The surface of peptide deformylase that the binder covered was centred on a helix studded with positive charge, with a few nonpolar side chains between the charges. The loop leading into that helix lay to one side, and a strand with its own neighbouring loop lay to the other. The target was the alphaproteobacterial form of the enzyme, which removes the formyl group from the start of newly made bacterial proteins.

The target sequence was: MTPLPLIYGPDPIFSQIALPVTSFDTDLATLTQRMIATLYQEQAVGLGANMVGSLQRIIVIDLQDNGNRTPQIFINPKITGKSAETQCFEEGSVCFPGISAEITRAKSLTLTYQDIRGQILTLEADGYLATVIQHELDYLDGVIFLDHLSTIKRKMLLRKTQKFQKQQGRA
The starting minibinder was: SDERLDDLKNVDFDELAEVLKELKELPGQKELVAVVNRFKGSDGTDPKVIKKLYREMAKVFKKHGNEKEAAYYMKAAA

This is the structural model for those sequences.
């Protein structure tokens, strides 16, 4: 399936809230497969639909453990529970290249979501998967990983990724 | 290799002052610029210098009612 072009930040789309999916049709199936292709092309582990210009509540994740490809699709995801325990990972985003930051998030969570056919499912996640889910779900709510930092640090990193993008010749 | 937060490794005082000047709506912005200017010429890789700067910045944030930013810089200075 043909990948989709990424939107590079800063961009207004990253402050907008994605809308629920209401139609579980061929267009949705096509979009999710293109998002998965984009995830692999960009060497990402997670991708929200807004990162490819669609304001829909869709996340695709593949941690690629042991080099295996096992993509997961989460439609209309909602965190219904979080641990009080936290964890810290160095986070980055293919939409904000050349930068990273250590972000503290809940260690574990409970997620409700729909599959490609609209069936409601529940997932319990911890560790890195829990961090990736929280990172991507934030994006759907108009929150980027840099928003967890001080105002000054966020501005410095935004300046850095914009400089990096110019050096890479990206629009 | 093991990456730490940039704000604990080194500070480029000229860049920091420039970033602060761009944040015109930030309460205490001019006072923060003045704080950073006093550190220009210091060793921006020295943890003692960095911690002292961050404590002074936290005081300015607290003075201007920005409790979230003040807490961030006090924690970073600990």
């Amino acid at each position: 399936m043909t990948p989709l072009p990424l939107i590079y930040g800063p961009d207004p789309i990253f402050s907008q809230i994605a809308l629920p999916v209401t139609s579980f049709d061929t267009d949705l199936a096509t979009l999710t497969q293109r998002m998965i292709a984009t995830l692999y092309q960009e060497q990402a582990v997670g991708l929200g639909a807004n990162m490819v210009g669609s304001l829909q509540r869709i996340i695709v994740i593949d941690l690629q453990d042991n080099g295996n490809r096992t993509p997961q699709i989460f439609i209309n995801p909602k965190i219904t529970g979080k641990s009080a325990e936290t964890q810290c990972f160095e986070e980055g985003s293919v939409c904000f290249p050349g930068i990273s930051a250590e972000i503290t998030r809940a260690k574990s969570l409970t997620l409700t979501y729909q599959d490609i056919r609209g069936q409601i499912l529940t997932l319990e996640a911890d560790g890195y998967l829990a961090t990736v889910i929280q990172h991507e779900l934030d994006y759907l709510d108009g929150v980027i990983f840099l928003d967890h930092l001080s105002t000054i640090k966020r501005k410095m990193l935004l300046r850095k990724t914009q400089k990096f993008q110019k050096q890479q010749g990206r629009a | 290799s093991d990456e730490r937060l940039d704000d604990l490794k080194n500070v480029d005082f000229d860049e920091l002052a420039e970033v602060l000047k761009e944040l015109k709506e930030l309460p205490g912005q001019k006072e923060l610029v003045a704080v950073v200017n006093r550190f220009k010429g210091s060793d921006g890789t020295d943890p003692k210098v960095i911690k002292k700067l961050y404590r002074e910045m936290a005081k300015v944030f607290k003075k201007h009612g920005n409790e979230k930013e003040a807490a961030y810089y006090m924690k970073a200075a600990a």

In the starting pose, binder residues Glu18 and Glu22 formed salt bridges with the target's Arg159, and Glu22 formed another with Lys155. Binder residues Leu20, Leu23 and Phe61 lay against the target's Ile152. On the last binder helix, Glu69 hydrogen-bonded to Thr151 and Tyr73 to Ser150. In the binder's first loop, Glu3 sat near the target's Glu90, a like charge. Every pose and every verdict on binding here was computed by structure prediction; none was measured. Each mutant was compared with the parent, the best design up to that point.

The first mutant combined two swaps, Asp6 to Glu and Tyr73 to Lys, and was predicted to bind more weakly than the parent. Glu6, in the first loop, gained a salt bridge with the target's Lys160. Lys73 lost the tyrosine's hydrogen bond to Ser150 and its contact with Ile152, perhaps because a charged chain suits a nonpolar neighbour poorly. The parent was kept.

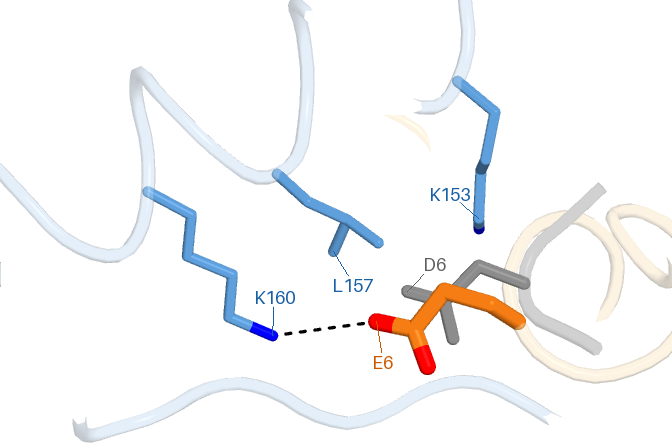
Asp6 to Glu beside the target's Lys153, Leu157 and Lys160, with the old side chain in gray, the new one in orange and the target's residues in blue. These views use one predicted model apiece and draw its polar contacts as dashes; the discussion ignores those that don't recur across predictions.

Next came Glu22 to Pro with Tyr72 to Gly, a mutant that fell far behind in the prediction. The parent's Glu22 had paired with Lys155 and Arg159, and its Tyr72 had rested on Ser150; the mutant could not be placed on the target with any confidence. Proline tends to break helices, and position 22 lies in one, which may have contributed. Neither swap was kept.

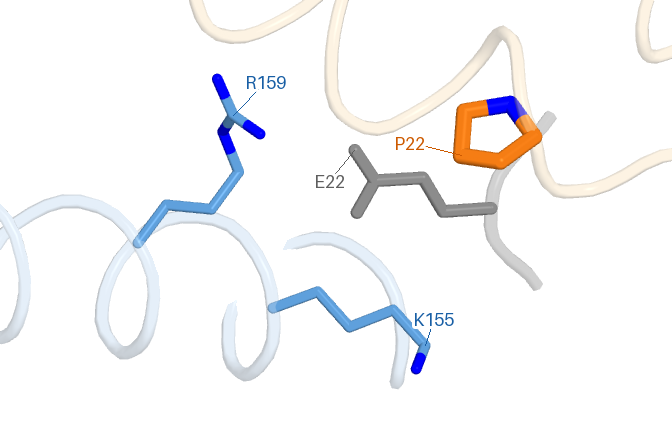
Glu22 to Pro, near the target's Lys155 and Arg159.

Four swaps followed together: Arg4 to Ala, Val19 to Thr, Leu20 to Ile and Glu69 to Asp. This mutant scored above the parent, and all four were carried forward. Ala4 settled against the target's Ser100. Thr19 stayed against Lys155 and Met156 and added a hydrogen bond to Arg159, as its hydroxyl allows. Ile20 still covered Ile152, and Asp69 kept its bonds to Thr151. The pose shifted, costing Glu18 and Glu22 their salt bridges, so the gain cannot be assigned to one swap.

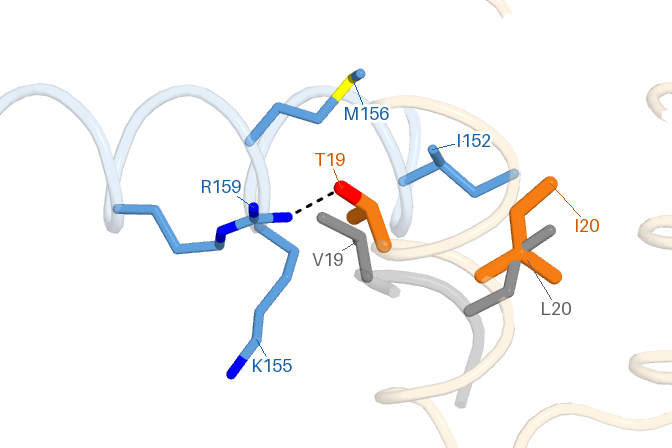
Val19 to Thr and Leu20 to Ile, facing the target's Ile152, Lys155, Met156 and Arg159.

With Glu22 to Asp, Phe61 to Arg, Asp69 to Asn and Tyr73 to Ile, the mutant came out behind the new parent. The binder took up a different pose: Asp22 paired with the target's Lys78, Arg61 hydrogen-bonded to the backbone of Ser15, Asp141 and Gly142, Asn69 touched Asp147, and Ile73 met His148. Phe61's contact with Ile152 and Asp69's bonds to Thr151 were gone. Losing the nonpolar ring at 61 may have hurt, but the swaps cannot be separated. All were dropped.

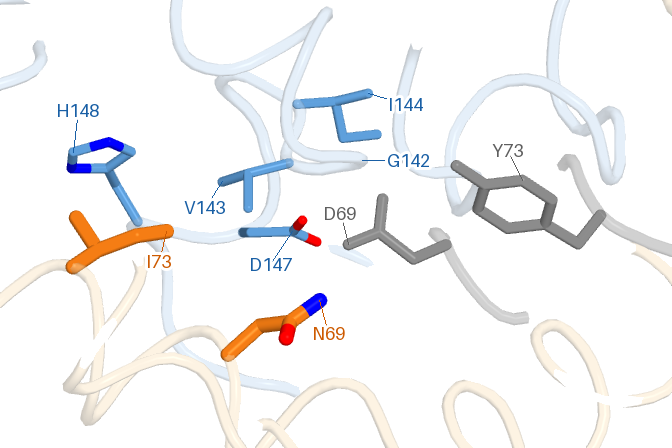
Asp69 to Asn and Tyr73 to Ile near the target's Gly142, Val143, Ile144, Asp147 and His148, with the old binder laid onto the new pose.

Glu3 to Arg and Leu5 to Ala, both in the first loop, gave a mutant predicted to bind more tightly than the parent, and both were retained. Glu3 had made little contact; Arg3 lay along the target's Gly98, Ile99 and Ser100 and hydrogen-bonded to the backbone of Ile99. Leu5 gave up a backbone hydrogen bond to Lys153, and Ala5 made only slight contact. Arginine's length and hydrogen-bonding capacity plausibly helped, though the two swaps were not tested apart.

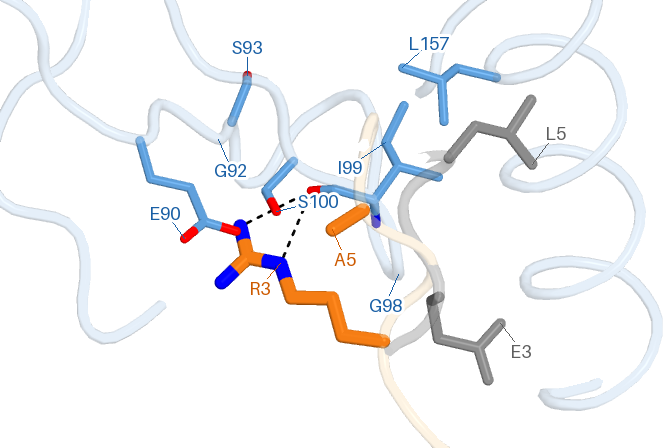
Glu3 to Arg and Leu5 to Ala, with the target's Glu90, Gly92, Ser93, Gly98, Ile99, Ser100 and Leu157.

Glu22 to Gln and Leu23 to Arg were tried next, and the mutant scored far below the parent. Leu23 had lain against the target's Thr151, Ile152 and Lys155, while Glu22 had bridged to Arg159. No reliable placement emerged for the mutant. A positive charge at 23, close to Lys155, was probably unwelcome. The parent stood.

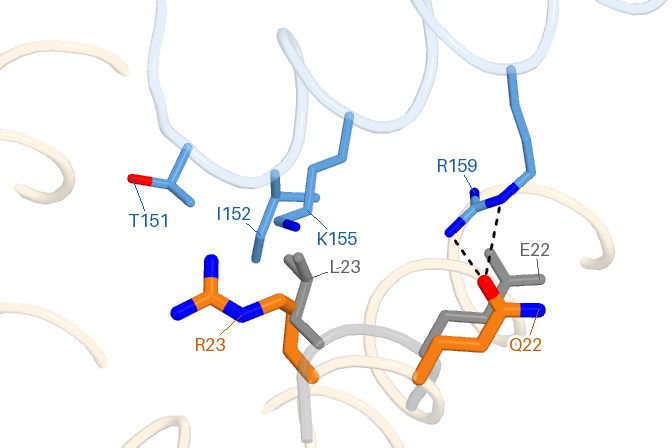
Glu22 to Gln and Leu23 to Arg, near the target's Thr151, Ile152, Lys155 and Arg159.

In the mutant with Ala4 to Leu and Ala5 to Leu, predicted binding was weaker than the parent's. Ala4 had shared backbone hydrogen bonds with Gly98 and Ser100 and touched Lys160; Leu4 made a backbone bond to Glu102 instead, and Leu5 found no lasting partner. Arg3 also lost its hold on Gly98 and Ile99. The larger side chains may have crowded the loop. Both swaps were discarded.

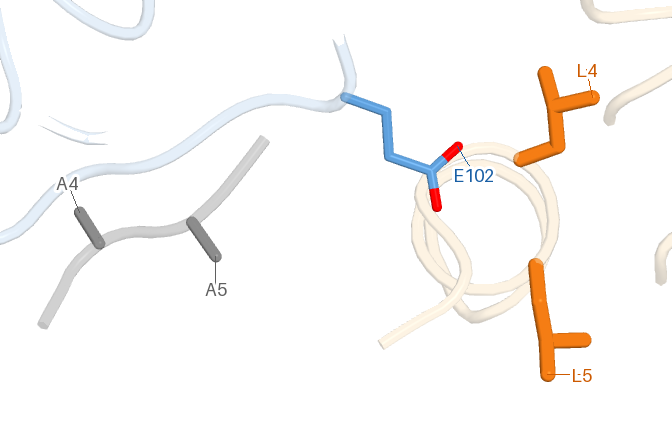
Ala4 to Leu and Ala5 to Leu near the target's Glu102, with the old binder laid onto the new pose.

Leu8 to Gln paired with Glu15 to Lys left the prediction essentially level with the parent, so neither was adopted. Gln8 reached the target's Ala101 and Glu102, where Leu8 had made little contact. Lys15 stayed against Met156 but lost the salt bridge to Lys160, as expected between like charges. Arg3 again let go of Gly98 and Ile99, so gains and losses may have offset each other.

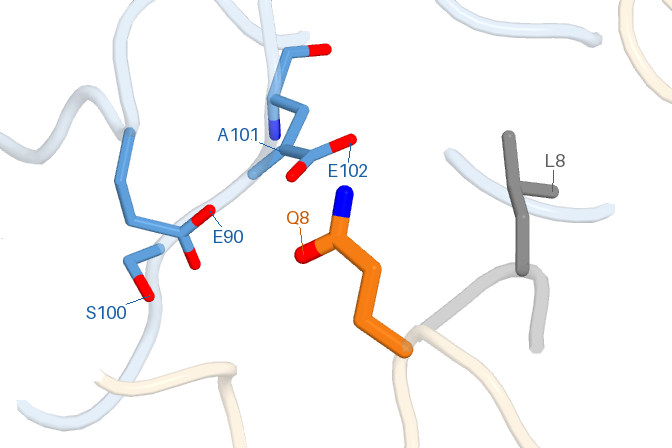
Leu8 to Gln beside the target's Glu90, Ser100, Ala101 and Glu102, with the old binder laid onto the new pose.

The mutant carrying Ala4 to Val, Glu22 to Arg, Leu23 to Met and Phe61 to Tyr was predicted to bind far more weakly. The parent's contacts at these positions, with Gly98, Ser100 and Lys160, with Arg159, and with Ile152 and its neighbours, had no dependable counterpart. Arg22 would have faced the target's Arg159, a likely repulsion, but four swaps together hide the main cause. None was kept.

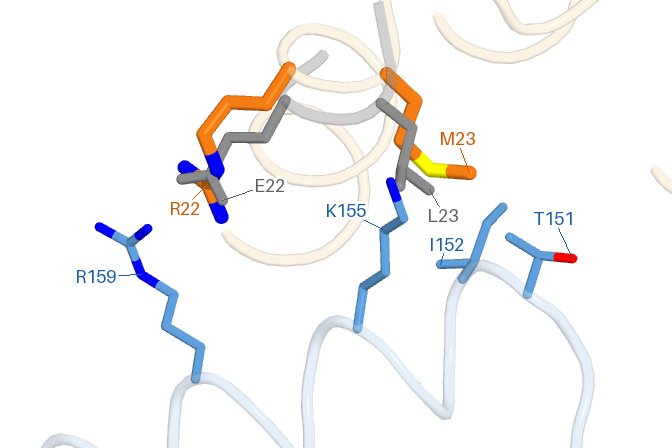
Glu22 to Arg and Leu23 to Met, near the target's Thr151, Ile152, Lys155 and Arg159.

Ala4 to Val, Met57 to Tyr and Asp69 to Glu made a mutant that scored below the parent. Glu69 preserved the contacts with Ser150 and Thr151, and Tyr57 gained one with Ile152. The losses were in the first loop, where Val4 held nothing steadily and Arg3 left Gly98 and Ile99. Valine's extra bulk is a possible reason. The parent was unchanged.

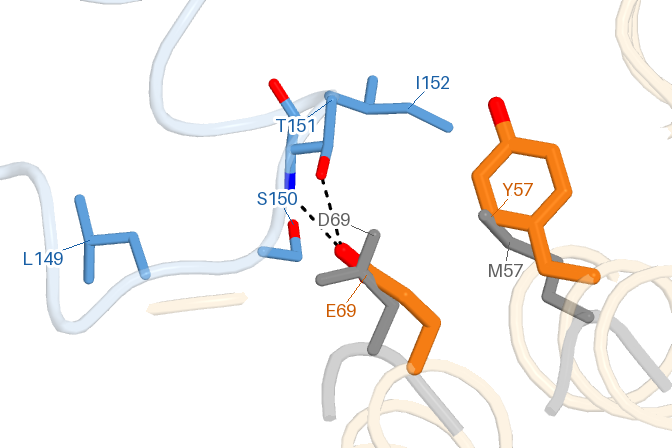
Met57 to Tyr and Asp69 to Glu, with the target's Leu149, Ser150, Thr151 and Ile152.

Ala5 to Phe, Leu8 to Trp and Lys68 to Leu together put the mutant far behind the parent. Phe5 and Trp8 found little to hold. Lys68 had hydrogen-bonded to the backbone of Asp147 and Leu149, which leucine's nonpolar side chain cannot do. Arg3's contacts also went, despite new salt bridges from Asp7 to Lys153 and Glu22 to Lys155. All three swaps were rejected.

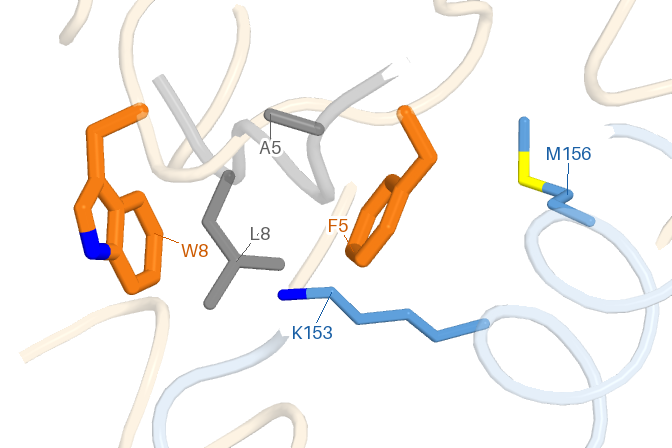
Ala5 to Phe and Leu8 to Trp near the target's Lys153 and Met156, with the old binder laid onto the new pose.

Ala5 to Asn, Leu8 to Asn and Glu22 to Ser came out ahead of the parent in the prediction, and all three passed into the new parent. Asn5 hydrogen-bonded to the target's Glu90 and touched Ser100, Asn8 hydrogen-bonded to Lys153, and Ser22 replaced a salt bridge to Arg159 with a hydrogen bond. Arg3 lost its contacts with Ile99. Small polar side chains seem to suit this charged surface, although no single swap was isolated.

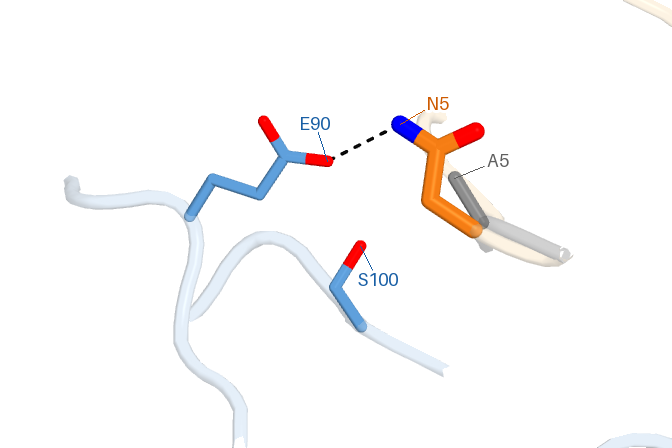
Ala5 to Asn, beside the target's Glu90 and Ser100.

Met57 to Val and Lys68 to Arg yielded a mutant predicted to bind more weakly. Arg68 kept the hydrogen bond to the backbone of Asp147 and added one to Leu149, while Val57 lost a contact that had been slight already. The salt bridge to Lys153 passed from Asp6 to Asp7. These contacts do not explain the drop. Neither swap was taken up.

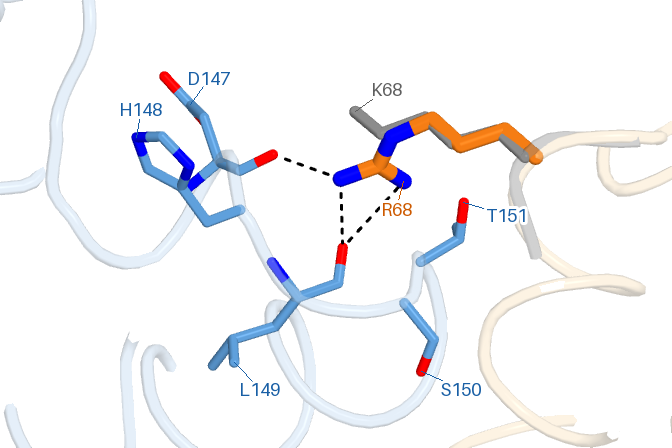
Lys68 to Arg, with the target's Asp147, His148, Leu149, Ser150 and Thr151.

Ala4 to Arg with Asp6 to Arg scored far below the parent. Asp6 had formed a salt bridge with the target's Lys153, shared backbone hydrogen bonds with Ser100 and touched Leu157; Arg6 kept none of this, and Arg4 lost Ile99 and Lys160. Asn8's bond to Lys153 vanished too. Repulsion between the new arginines and the target's lysines is a likely reason. The parent remained.

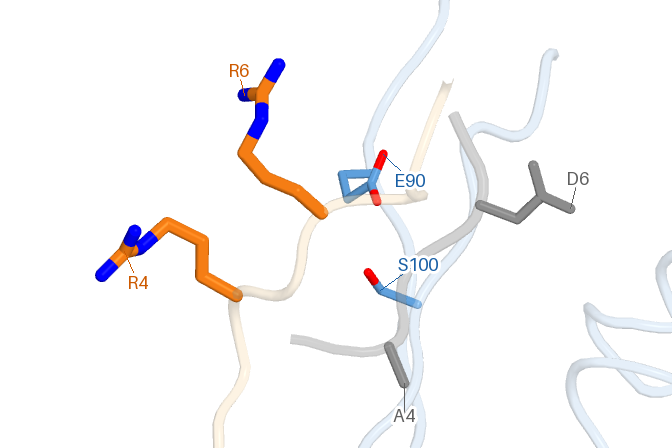
Ala4 to Arg and Asp6 to Arg near the target's Glu90 and Ser100, with the old binder laid onto the new pose.

Asn5 to Lys, Asn8 to Ser, Glu18 to Ala and Phe61 to Tyr formed a mutant predicted to bind much more weakly. Lys5 lost the contacts with Glu90 and Ser100, Ser8 lost the hydrogen bond to Lys153, and Tyr61 only grazed Ile152. The pose shifted and Asp6's salt bridge disappeared. Ring polarity at 61 may have mattered, but the swaps cannot be told apart. None was carried on.

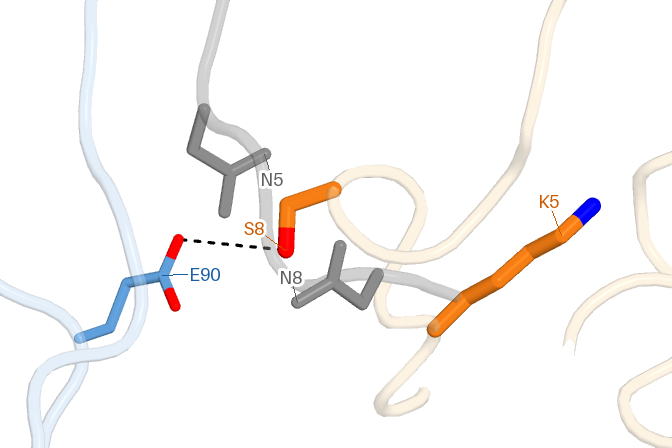
Asn5 to Lys and Asn8 to Ser near the target's Glu90, with the old binder laid onto the new pose.

Ile20 to Thr and Asp69 to Arg produced a mutant far behind the parent. Ile20 had covered the target's Ile152, and Asp69 had hydrogen-bonded to Thr151; the mutant had no trustworthy pose. Threonine offers less nonpolar surface, and arginine reverses the charge at 69, so either could have contributed. Both were turned down.

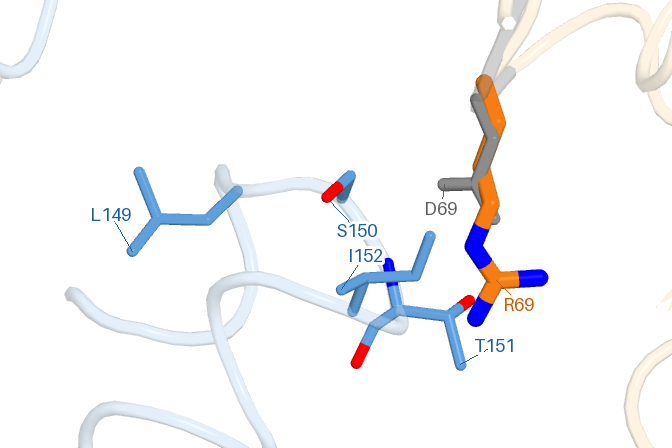
Asp69 to Arg near the target's Leu149, Ser150, Thr151 and Ile152, with the mutant laid onto the earlier design's pose.

The best design overall was therefore the parent that had gained Asn5, Asn8 and Ser22. It also carried Arg3, Ala4, Thr19, Ile20 and Asp69, and was predicted to bind far more tightly than the starting minibinder.

The final sequence was: SDRANDDNKNVDFDELAETIKSLKELPGQKELVAVVNRFKGSDGTDPKVIKKLYREMAKVFKKHGNEKDAAYYMKAAA

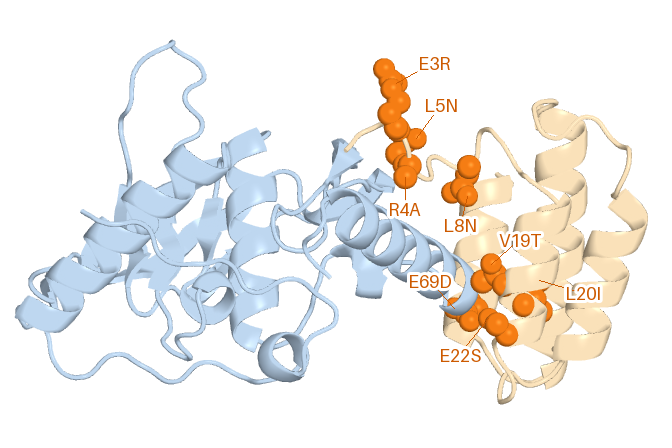
The whole final complex, with the target in pale blue, the binder in pale orange and the side chains that differ from the start as orange spheres.

For this target, the predictions favoured a compact, polar first loop. Position 4 was best small: Leu, Val and Arg there all appeared in weaker mutants. Asn at 5 and 8 reached Glu90 and Lys153, and Asp6 paired with Lys153. Arg3 arrived with an improvement but made no confident contact in the final pose, so its value stayed uncertain. Around Ile152, the predictions favoured nonpolar side chains, with Ile20, Leu23 and Phe61 in place. At 22, Ser was preferred to Glu for meeting Arg159, while Pro, Gln and Arg featured in much weaker mutants. On the last helix, an acid at 69 held Ser150 and Thr151, Lys68 held the backbone of Asp147, and Tyr72 and Tyr73 lay against Ser150 and Lys153. The chief things to avoid were added positive charge facing the target's lysines and arginines, bulk at position 4, and a helix breaker at 22. Most swaps were tested in company, so these remain leanings of the predictions, not proven rules.